Student: The target is an HK97 gp10 family phage protein from Burkholderia: MIFESKITGDQAVMAHFRAMPDKLRDALRNAIYDDLIKLQRHVVTEKLSSQVLRRKTGTLAASITPYMEFGNPNEIVGVLGANTPYARILEYGGTIAHPGGTAYLIDHGVSTFISNKAAAALAQRLPRTKPHAIPIPEHSYLRSSLADMRQTILDDLQRAAARAMKG

The starting design is a 76-residue minibinder: DLDRNLPDLPEEIKEDMREGMLRLERILARMDESPEARREAIEELADLFVDEFAGDMSPAERERMRQAVIELLERD

This is the structural model for those sequences.
């Protein structure tokens, strides 16, 4: 049994098999989908939950979607997708180039950043930041979830295949 | 469907997810309506990002992060 995982803005779970009976294919397809549901739960509860009461919305968690792809009959592909436009930068991390222009005040040697709305209300020429880079830490909510559950998924697939082949 | 796929989640989490899904659906529906609607949708997506992942930041730091995410999303 060959098992592959792909990481994009979506997380894919694939099983590749050379020629297989329809009974085996159906059993594995069902098992993969059931495991996508378990994986979705794992992502939501273990990776995207408000563990320190910081997160205010569940938008990314709500966007986690399991589905099966149409494919050639020798492949079974299940995908767990994250459907927000920012899902990729949050999964992998990265650096965003900020064009600068954020106003700030210096008071007793301490810099305090001022929102553009507050800076406009002051109606003053304030110093503004230069272009700079903003790092976003890697959160790996899809890849780490698949890593956590890889053995469980393999065991589930092996059991489903064994049951189908006995019949 | 959350109730079918994830029945064991606490109801507070499910409600939070439902609210987030509705907000996202409204935002994405506007991405293709006009250039102005697309810009507004991108700004709201940046608000979502900051709300979900920058809650401990000061207002000025949140604004810097929001602007950076807007730039990221406009390039895509």
């Amino acid at each position: 049994m060959i098992f592959e995982s792909k990481i994009t803005g979506d997380q894919a779970v694939m099983a590749h098999f050379r020629a297989m009976p329809d009974k085996l294919r159906d059993a594995l397809r069902n098992a993969i989908y059931d495991d996508l549901i378990k994986l979705q739960r794992h992502v939501v509860t273990e990776k995207l939950s408000s563990q320190v009461l910081r997160r205010k919305t569940g938008t990314l968690a709500a966007s986690i979607t399991p589905y099966m792809e149409f494919g050639n009959p020798n492949e079974i592909v299940g995908v767990l997708g994250a459907n927000t436009p920012y899902a990729r930068i949050l999964e992998y991390g990265g650096t965003i180039a900020h064009p600068g222009g954020t106003a700030y005040l210096i008071d007793h040697g301490v810099s305090t950043f001022i929102s553009n709305k507050a800076a406009a209300a002051l109606a003053q020429r304030l110093p503004r930041t230069k272009p700079h880079a903003i790092p976003i830490p890697e959160h790996s909510y899809l890849r780490s979830s698949l890593a956590d559950m890889r053995q469980t998924i393999l065991d589930d697939l092996q059991r489903a295949a064994a049951r189908a082949m006995k019949g | 469907d959350l109730d079918r796929n994830l029945p064991d989640l606490p109801e507070e989490i499910k409600e939070d997810m439902r609210e987030g899904m509705l907000r996202l659906e409204r935002i994405l529906a506007r991405m293709d309506e006009s250039p102005e609607a697309r810009r507004e949708a991108i700004e709201e997506l940046a608000d979502l990002f900051v709300d979900e992942f920058a809650g401990d930041m000061s207002p000025a730091e949140r604004e810097r992060m929001r602007q950076a995410v807007i730039e990221l999303l406009e390039r895509d």

How does it sit?

Tutor: The binder's Met17, on helix 1, rests against target Val44, Ala61 and Ala62. On helix 2, Glu52 hydrogen-bonds to target Tyr86 and the backbone of Thr59 and Leu60. Helix 3 lies along target Ile89, Ile96, His98 and Phe113. All structures and outcomes here come from computation, not experiment.

Student: How does binding shift, if at all, with A60E/Q67R?

Tutor: It is predicted to shift downward. Binder position 60 leaves target Phe113 and Ile114, perhaps because a carboxylate suits those nonpolar groups poorly. Arg67 also lacks glutamine's hydrogen bond to target His98. The starting design remains the current lead.

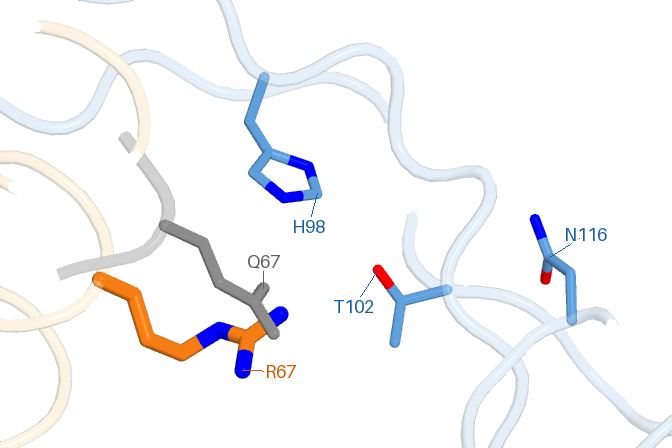
Q67R near target His98, Thr102 and Asn116, with the old side chain gray, the new one orange and target residues blue. Each close-up shows one of several predicted models, with close polar atoms joined by dashes; the text goes by what most predictions agree on, which may be fewer bonds.

Student: Does M17K/E52Q/D56T disrupt association?

Tutor: Yes, severely in the prediction, which yields no reliable placement. The substitutions alter the binder's nonpolar Met17, its hydrogen-bonding Glu52, and Asp56, which forms a salt bridge with target Arg54. Any could be responsible.

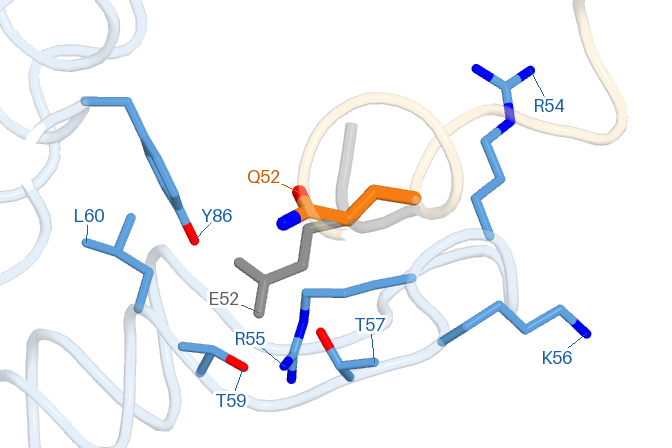
E52Q, overlaid on the earlier pose, near target Thr59, Leu60 and Tyr86.

Student: After F49V/E52L, does it bind more or less avidly?

Tutor: Far less avidly, the model suggests, and where it sits is uncertain. Valine probably cannot match binder Phe49's reach to target Tyr86 and Ile136, and leucine's side chain cannot supply Glu52's hydrogen bonds.

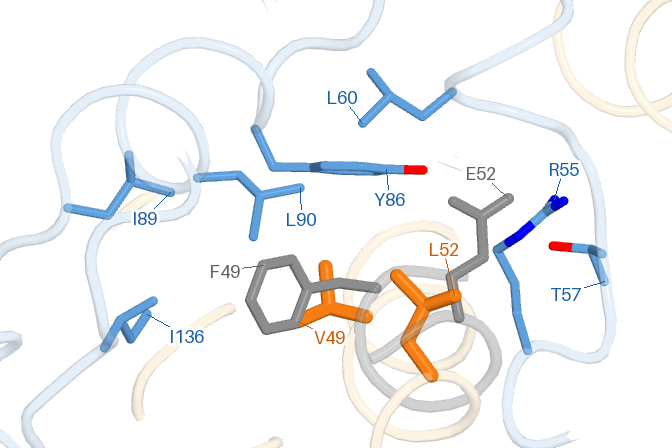
F49V/E52L, overlaid on the earlier pose, near target Leu60, Tyr86 and Ile136.

Student: Is D16Q/D51W expected to enhance or reduce affinity?

Tutor: It is expected to enhance it. Both binder aspartates only graze the target. Gln16 now lies against target Val52 and Lys56, with a backbone hydrogen bond to Gly58, while Trp51 covers target Arg55 and Thr57 and hydrogen-bonds to Arg55. The larger side chains may fill space left open before. Both enter the current lead.

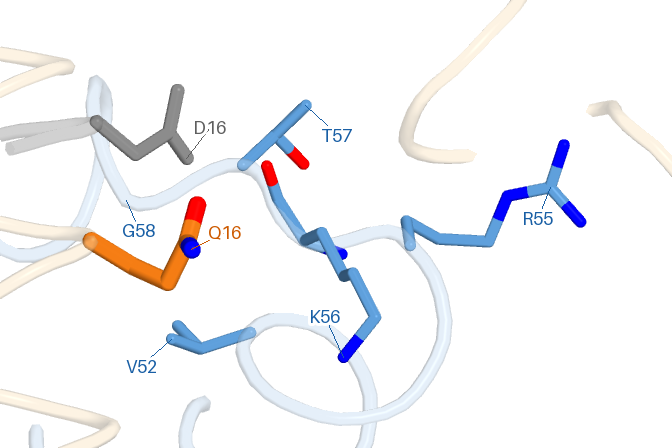
D16Q beside target Val52, Lys56 and Gly58.

Student: Which way does L24I/L72E shift binding?

Tutor: Sharply downward, by prediction. Binder Ile24 keeps leucine's contacts with target Thr59 and Thr84, but Glu72 loses target Ile96 and retains only Ile89. Placing a charge against those isoleucines is the likelier cause.

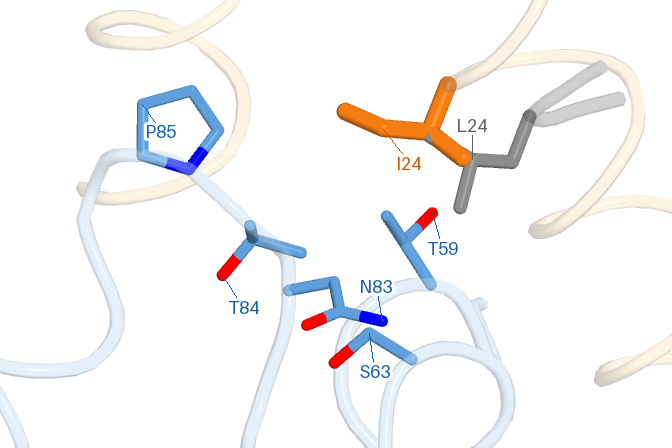
L24I beside target Thr59 and Thr84.

Student: Does F53M/R64Y/L72Y disrupt association?

Tutor: No, predicted association is promoted, and all three are carried forward. Binder Arg64, by now touching only target Phe113, becomes a tyrosine that also meets His98, Thr102, His132 and Ile134 and hydrogen-bonds to His132. A ring with a polar tip seems suited to that mixed surface. Tyr72 keeps both target isoleucines, and Met53 trades target Leu60 for His139. This step cannot divide the credit among them.

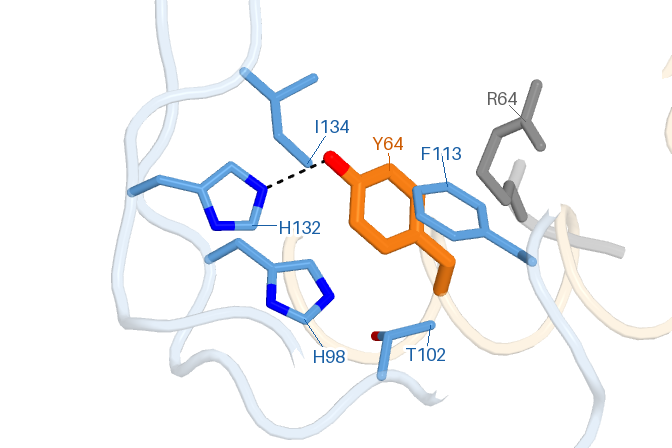
R64Y among target His98, Thr102, Phe113, His132 and Ile134.

Student: After W51D/Q67R, is binding more or less avid?

Tutor: Apparently neither; modelled binding is about unchanged, so the current lead stays. Binder Asp51 keeps target Thr57 but loses Arg55, while Arg67 touches target His98 and Pro99 as glutamine does. That suggests Trp51 is dispensable, unless Arg67 compensates.

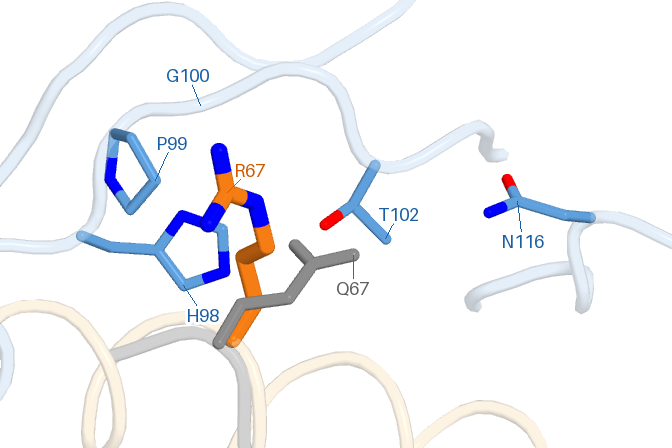
Q67R beside target His98 and Pro99.

Student: Should L9F/L48Q/E52M enhance or reduce affinity?

Tutor: It is expected to do neither, and is not kept. Binder Met52 gives up glutamate's hydrogen bonds, but Gln48 makes its own to target Tyr86, and Phe9 reaches beyond target Val44 to Arg41 and Thr45. Those gains may offset the loss, so Glu52 is replaceable in this setting.

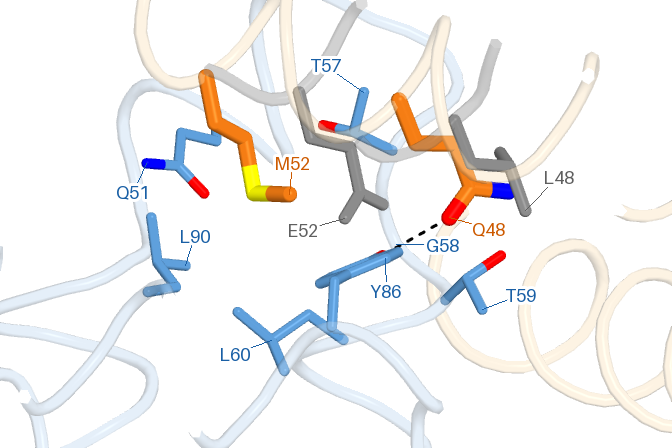
L48Q/E52M near target Gln51, Thr59 and Tyr86.

Student: How does binding shift with F49E/E52Q/Y72R?

Tutor: Computed binding falls steeply. Binder Glu49 loses target Leu90, Gln52 loses the bonds to the target backbone at Thr59 and Leu60, and Arg72 leaves target Ile89 and Ile96. Swapping aromatic rings for charges probably sacrifices useful nonpolar burial.

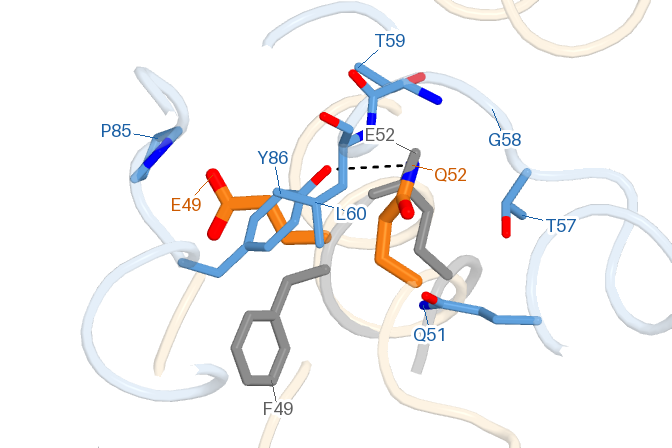
F49E/E52Q near target Gln51, Thr59, Leu60 and Tyr86.

Student: Does D8T/I13Y/L45F disrupt association?

Tutor: Yes, it is predicted to be badly disrupted, with no dependable pose. In the current lead, Ile13 fits against target Val52 and Leu53, Leu45 meets target Pro85, and Asp8 is peripheral. The larger rings may crowd the first two sites, though that is inference.

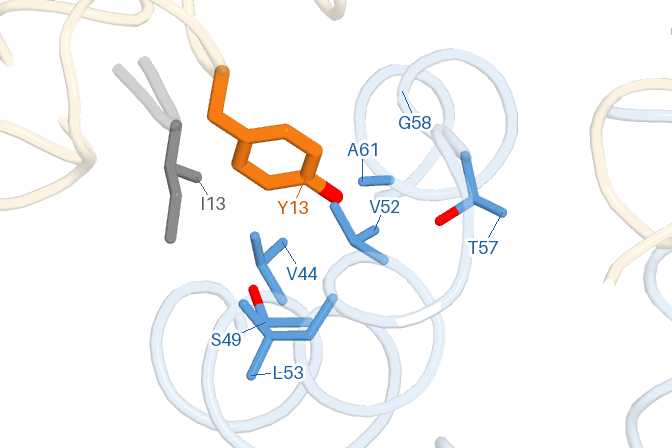
I13Y near target Ser49, Val52 and Leu53.

Student: After A68F/E71K, does it bind more or less avidly?

Tutor: Much less avidly, according to the model. Binder Ala68 nestles against target Ile96 and His98, whereas phenylalanine keeps only Ile96. Position 71 has little contact either way. Binder Ile13 also loses target Val52 and Leu53, so the added bulk may displace the binder.

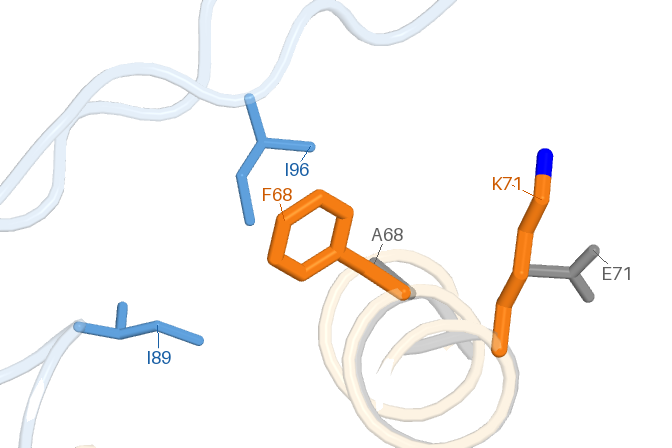
A68F/E71K near target Ile89 and Ile96, with the old binder overlaid on the new pose.

Student: Is A60E/Y64R/Y72E expected to enhance or reduce affinity?

Tutor: It is expected to reduce it greatly. Binder Glu60 and Arg64 make no lasting contact, vacating the target surface around Phe113 and His132, and Glu72 again loses target Ile96. This fits a preference for uncharged side chains along that face of helix 3.

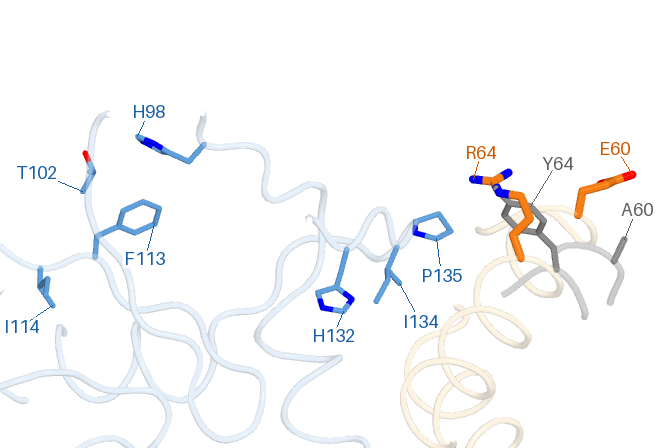
A60E/Y64R near target His98, Phe113, Ile114 and His132.

Student: Does binding shift with E63R/V69A?

Tutor: It shifts upward in the prediction, and both join the current lead. Binder Glu63 has no stable partner, whereas the longer Arg63 reaches target Ser115. Position 69 only brushes target Ile96 before and after. Elsewhere, Glu52 settles against target Leu60 and Tyr86 while some other contacts lapse, so the contacts explain the gain only partly.

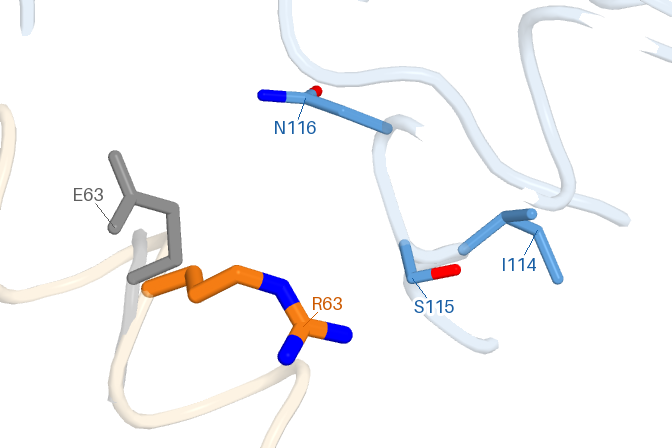
E63R beside target Ile114, Ser115 and Asn116.

Student: Does E12L/F49Y/E52P disrupt association?

Tutor: Yes, modelled association suffers heavily, and no trustworthy placement emerges. Proline removes binder Glu52's carboxylate and may distort the end of helix 2. Tyr49 also adds a hydroxyl where phenylalanine meets target Ile89 and Leu90, and Leu12 changes a partner of target Leu53, so the cause is unresolved.

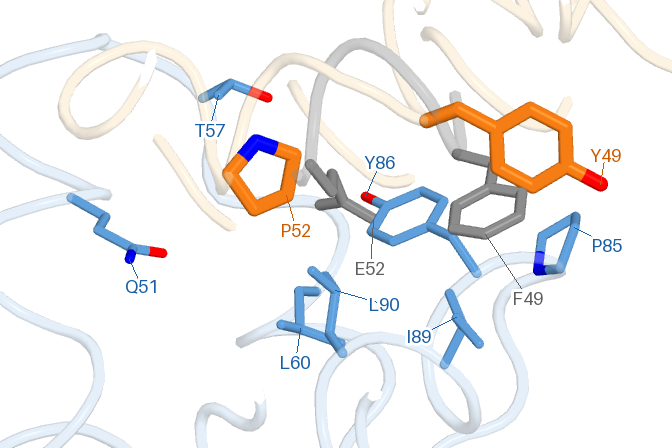
F49Y/E52P near target Leu60, Tyr86, Ile89 and Leu90.

Student: After L48F/A68S/A69F, is binding more or less avid?

Tutor: Far less avid, as computed. Binder Phe48 keeps target Thr59 and Tyr86, and Phe69 gains packing against target Tyr86 and Ile96. However, Ser68 loses that isoleucine, and Glu52 no longer lies against target Thr59. The new rings may disturb their neighbours' fit.

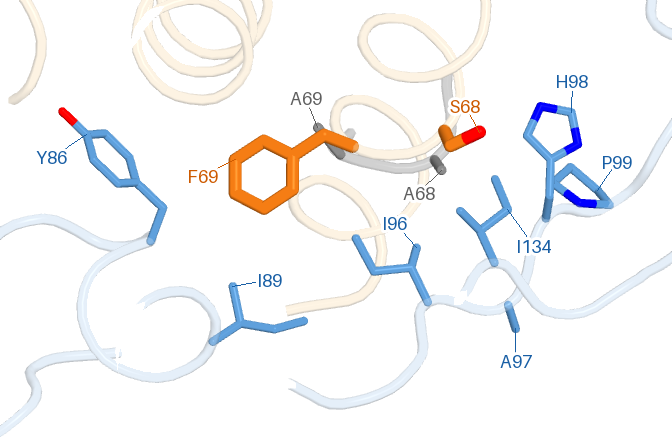
A68S/A69F near target Tyr86, Ile96 and His98.

Student: Should L9I/E52K/E71A enhance or reduce affinity?

Tutor: A large reduction is expected, with no clear bound arrangement. Binder Lys52 is the main suspect: its side chain cannot accept hydrogen bonds from the target backbone, and it would bring positive charge near target Arg55. L9I is conservative, and binder Glu71 scarcely reaches the target.

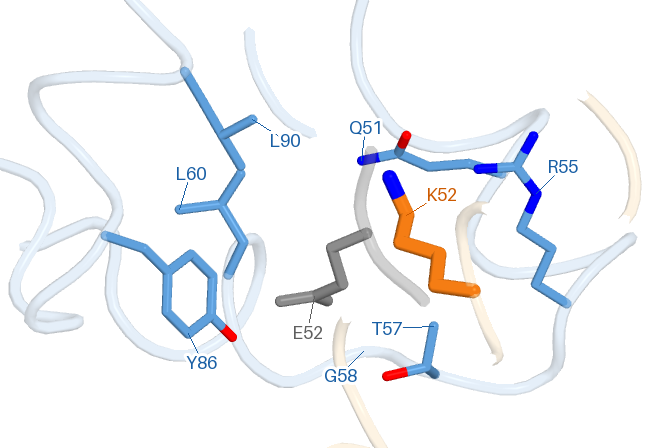
E52K, overlaid on the earlier pose, near target Arg55, Leu60 and Tyr86.

Student: How does binding shift with E61Q/A68V/Y72R?

Tutor: Strongly downward, the prediction says. Binder Arg72 only skims target Ile96, where tyrosine covers both it and Ile89. Val68 trades target Ile96 for Ile134, and position 61 has little contact in either form. Poorer coverage of the nonpolar patch is a plausible cause.

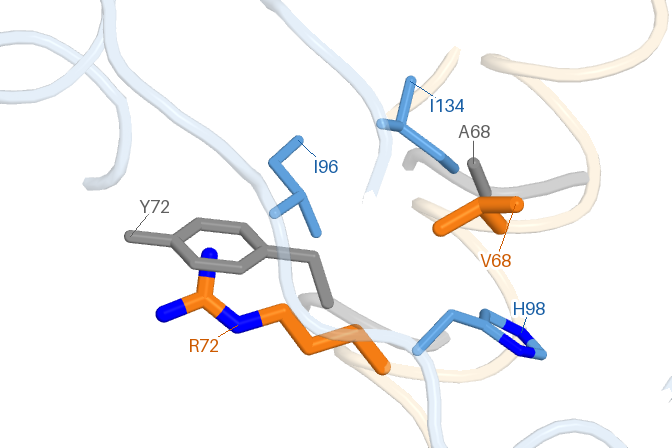
A68V/Y72R near target Ile96, His98 and Ile134, with the old binder overlaid on the new pose.

Student: Which design is best overall?

Tutor: The one carrying D16Q/D51W/F53M/E63R/R64Y/V69A/L72Y, which is predicted to bind far better than the start and has a confidently modelled interface. Its sequence is: DLDRNLPDLPEEIKEQMREGMLRLERILARMDESPEARREAIEELADLFVWEMAGDMSPAERRYMRQAAIEYLERD

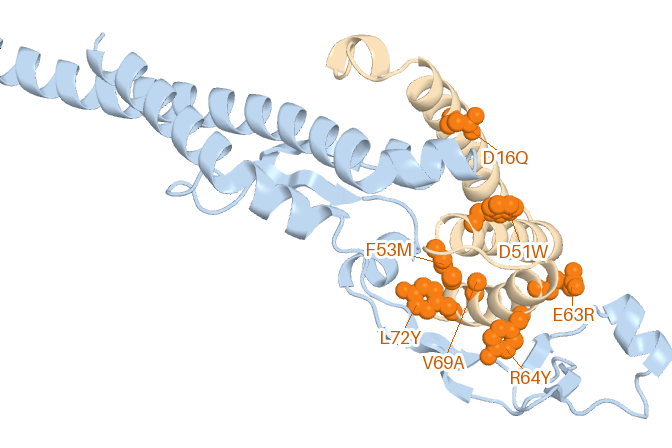
The final complex, with the target pale blue, the binder pale orange and side chains that differ from the start as orange spheres.

Student: What does this target want from a binder?

Tutor: Since substitutions come in groups, single-position preferences are inferences. The predictions favor nonpolar packing from binder Ile13 and Met17 around target Val52 and Val44, and from Phe49 against target Tyr86, Ile89 and Leu90. They favor Gln16 reaching target Lys56, and Glu52 bonding to the target backbone at Thr59 and Leu60. The only tolerated replacement for Glu52 is methionine, accompanied by Phe9 and Gln48.

On binder helix 3, they favor Tyr64 among target His98, Phe113 and His132, a small alanine at 68, and leucine or tyrosine at 72 over target Ile89 and Ile96. Arg63 may help at the edge. They argue against glutamate at binder positions 49 and 60, either charge at 72, anything larger than alanine at 68, and giving up Glu52's hydrogen bonds without compensation.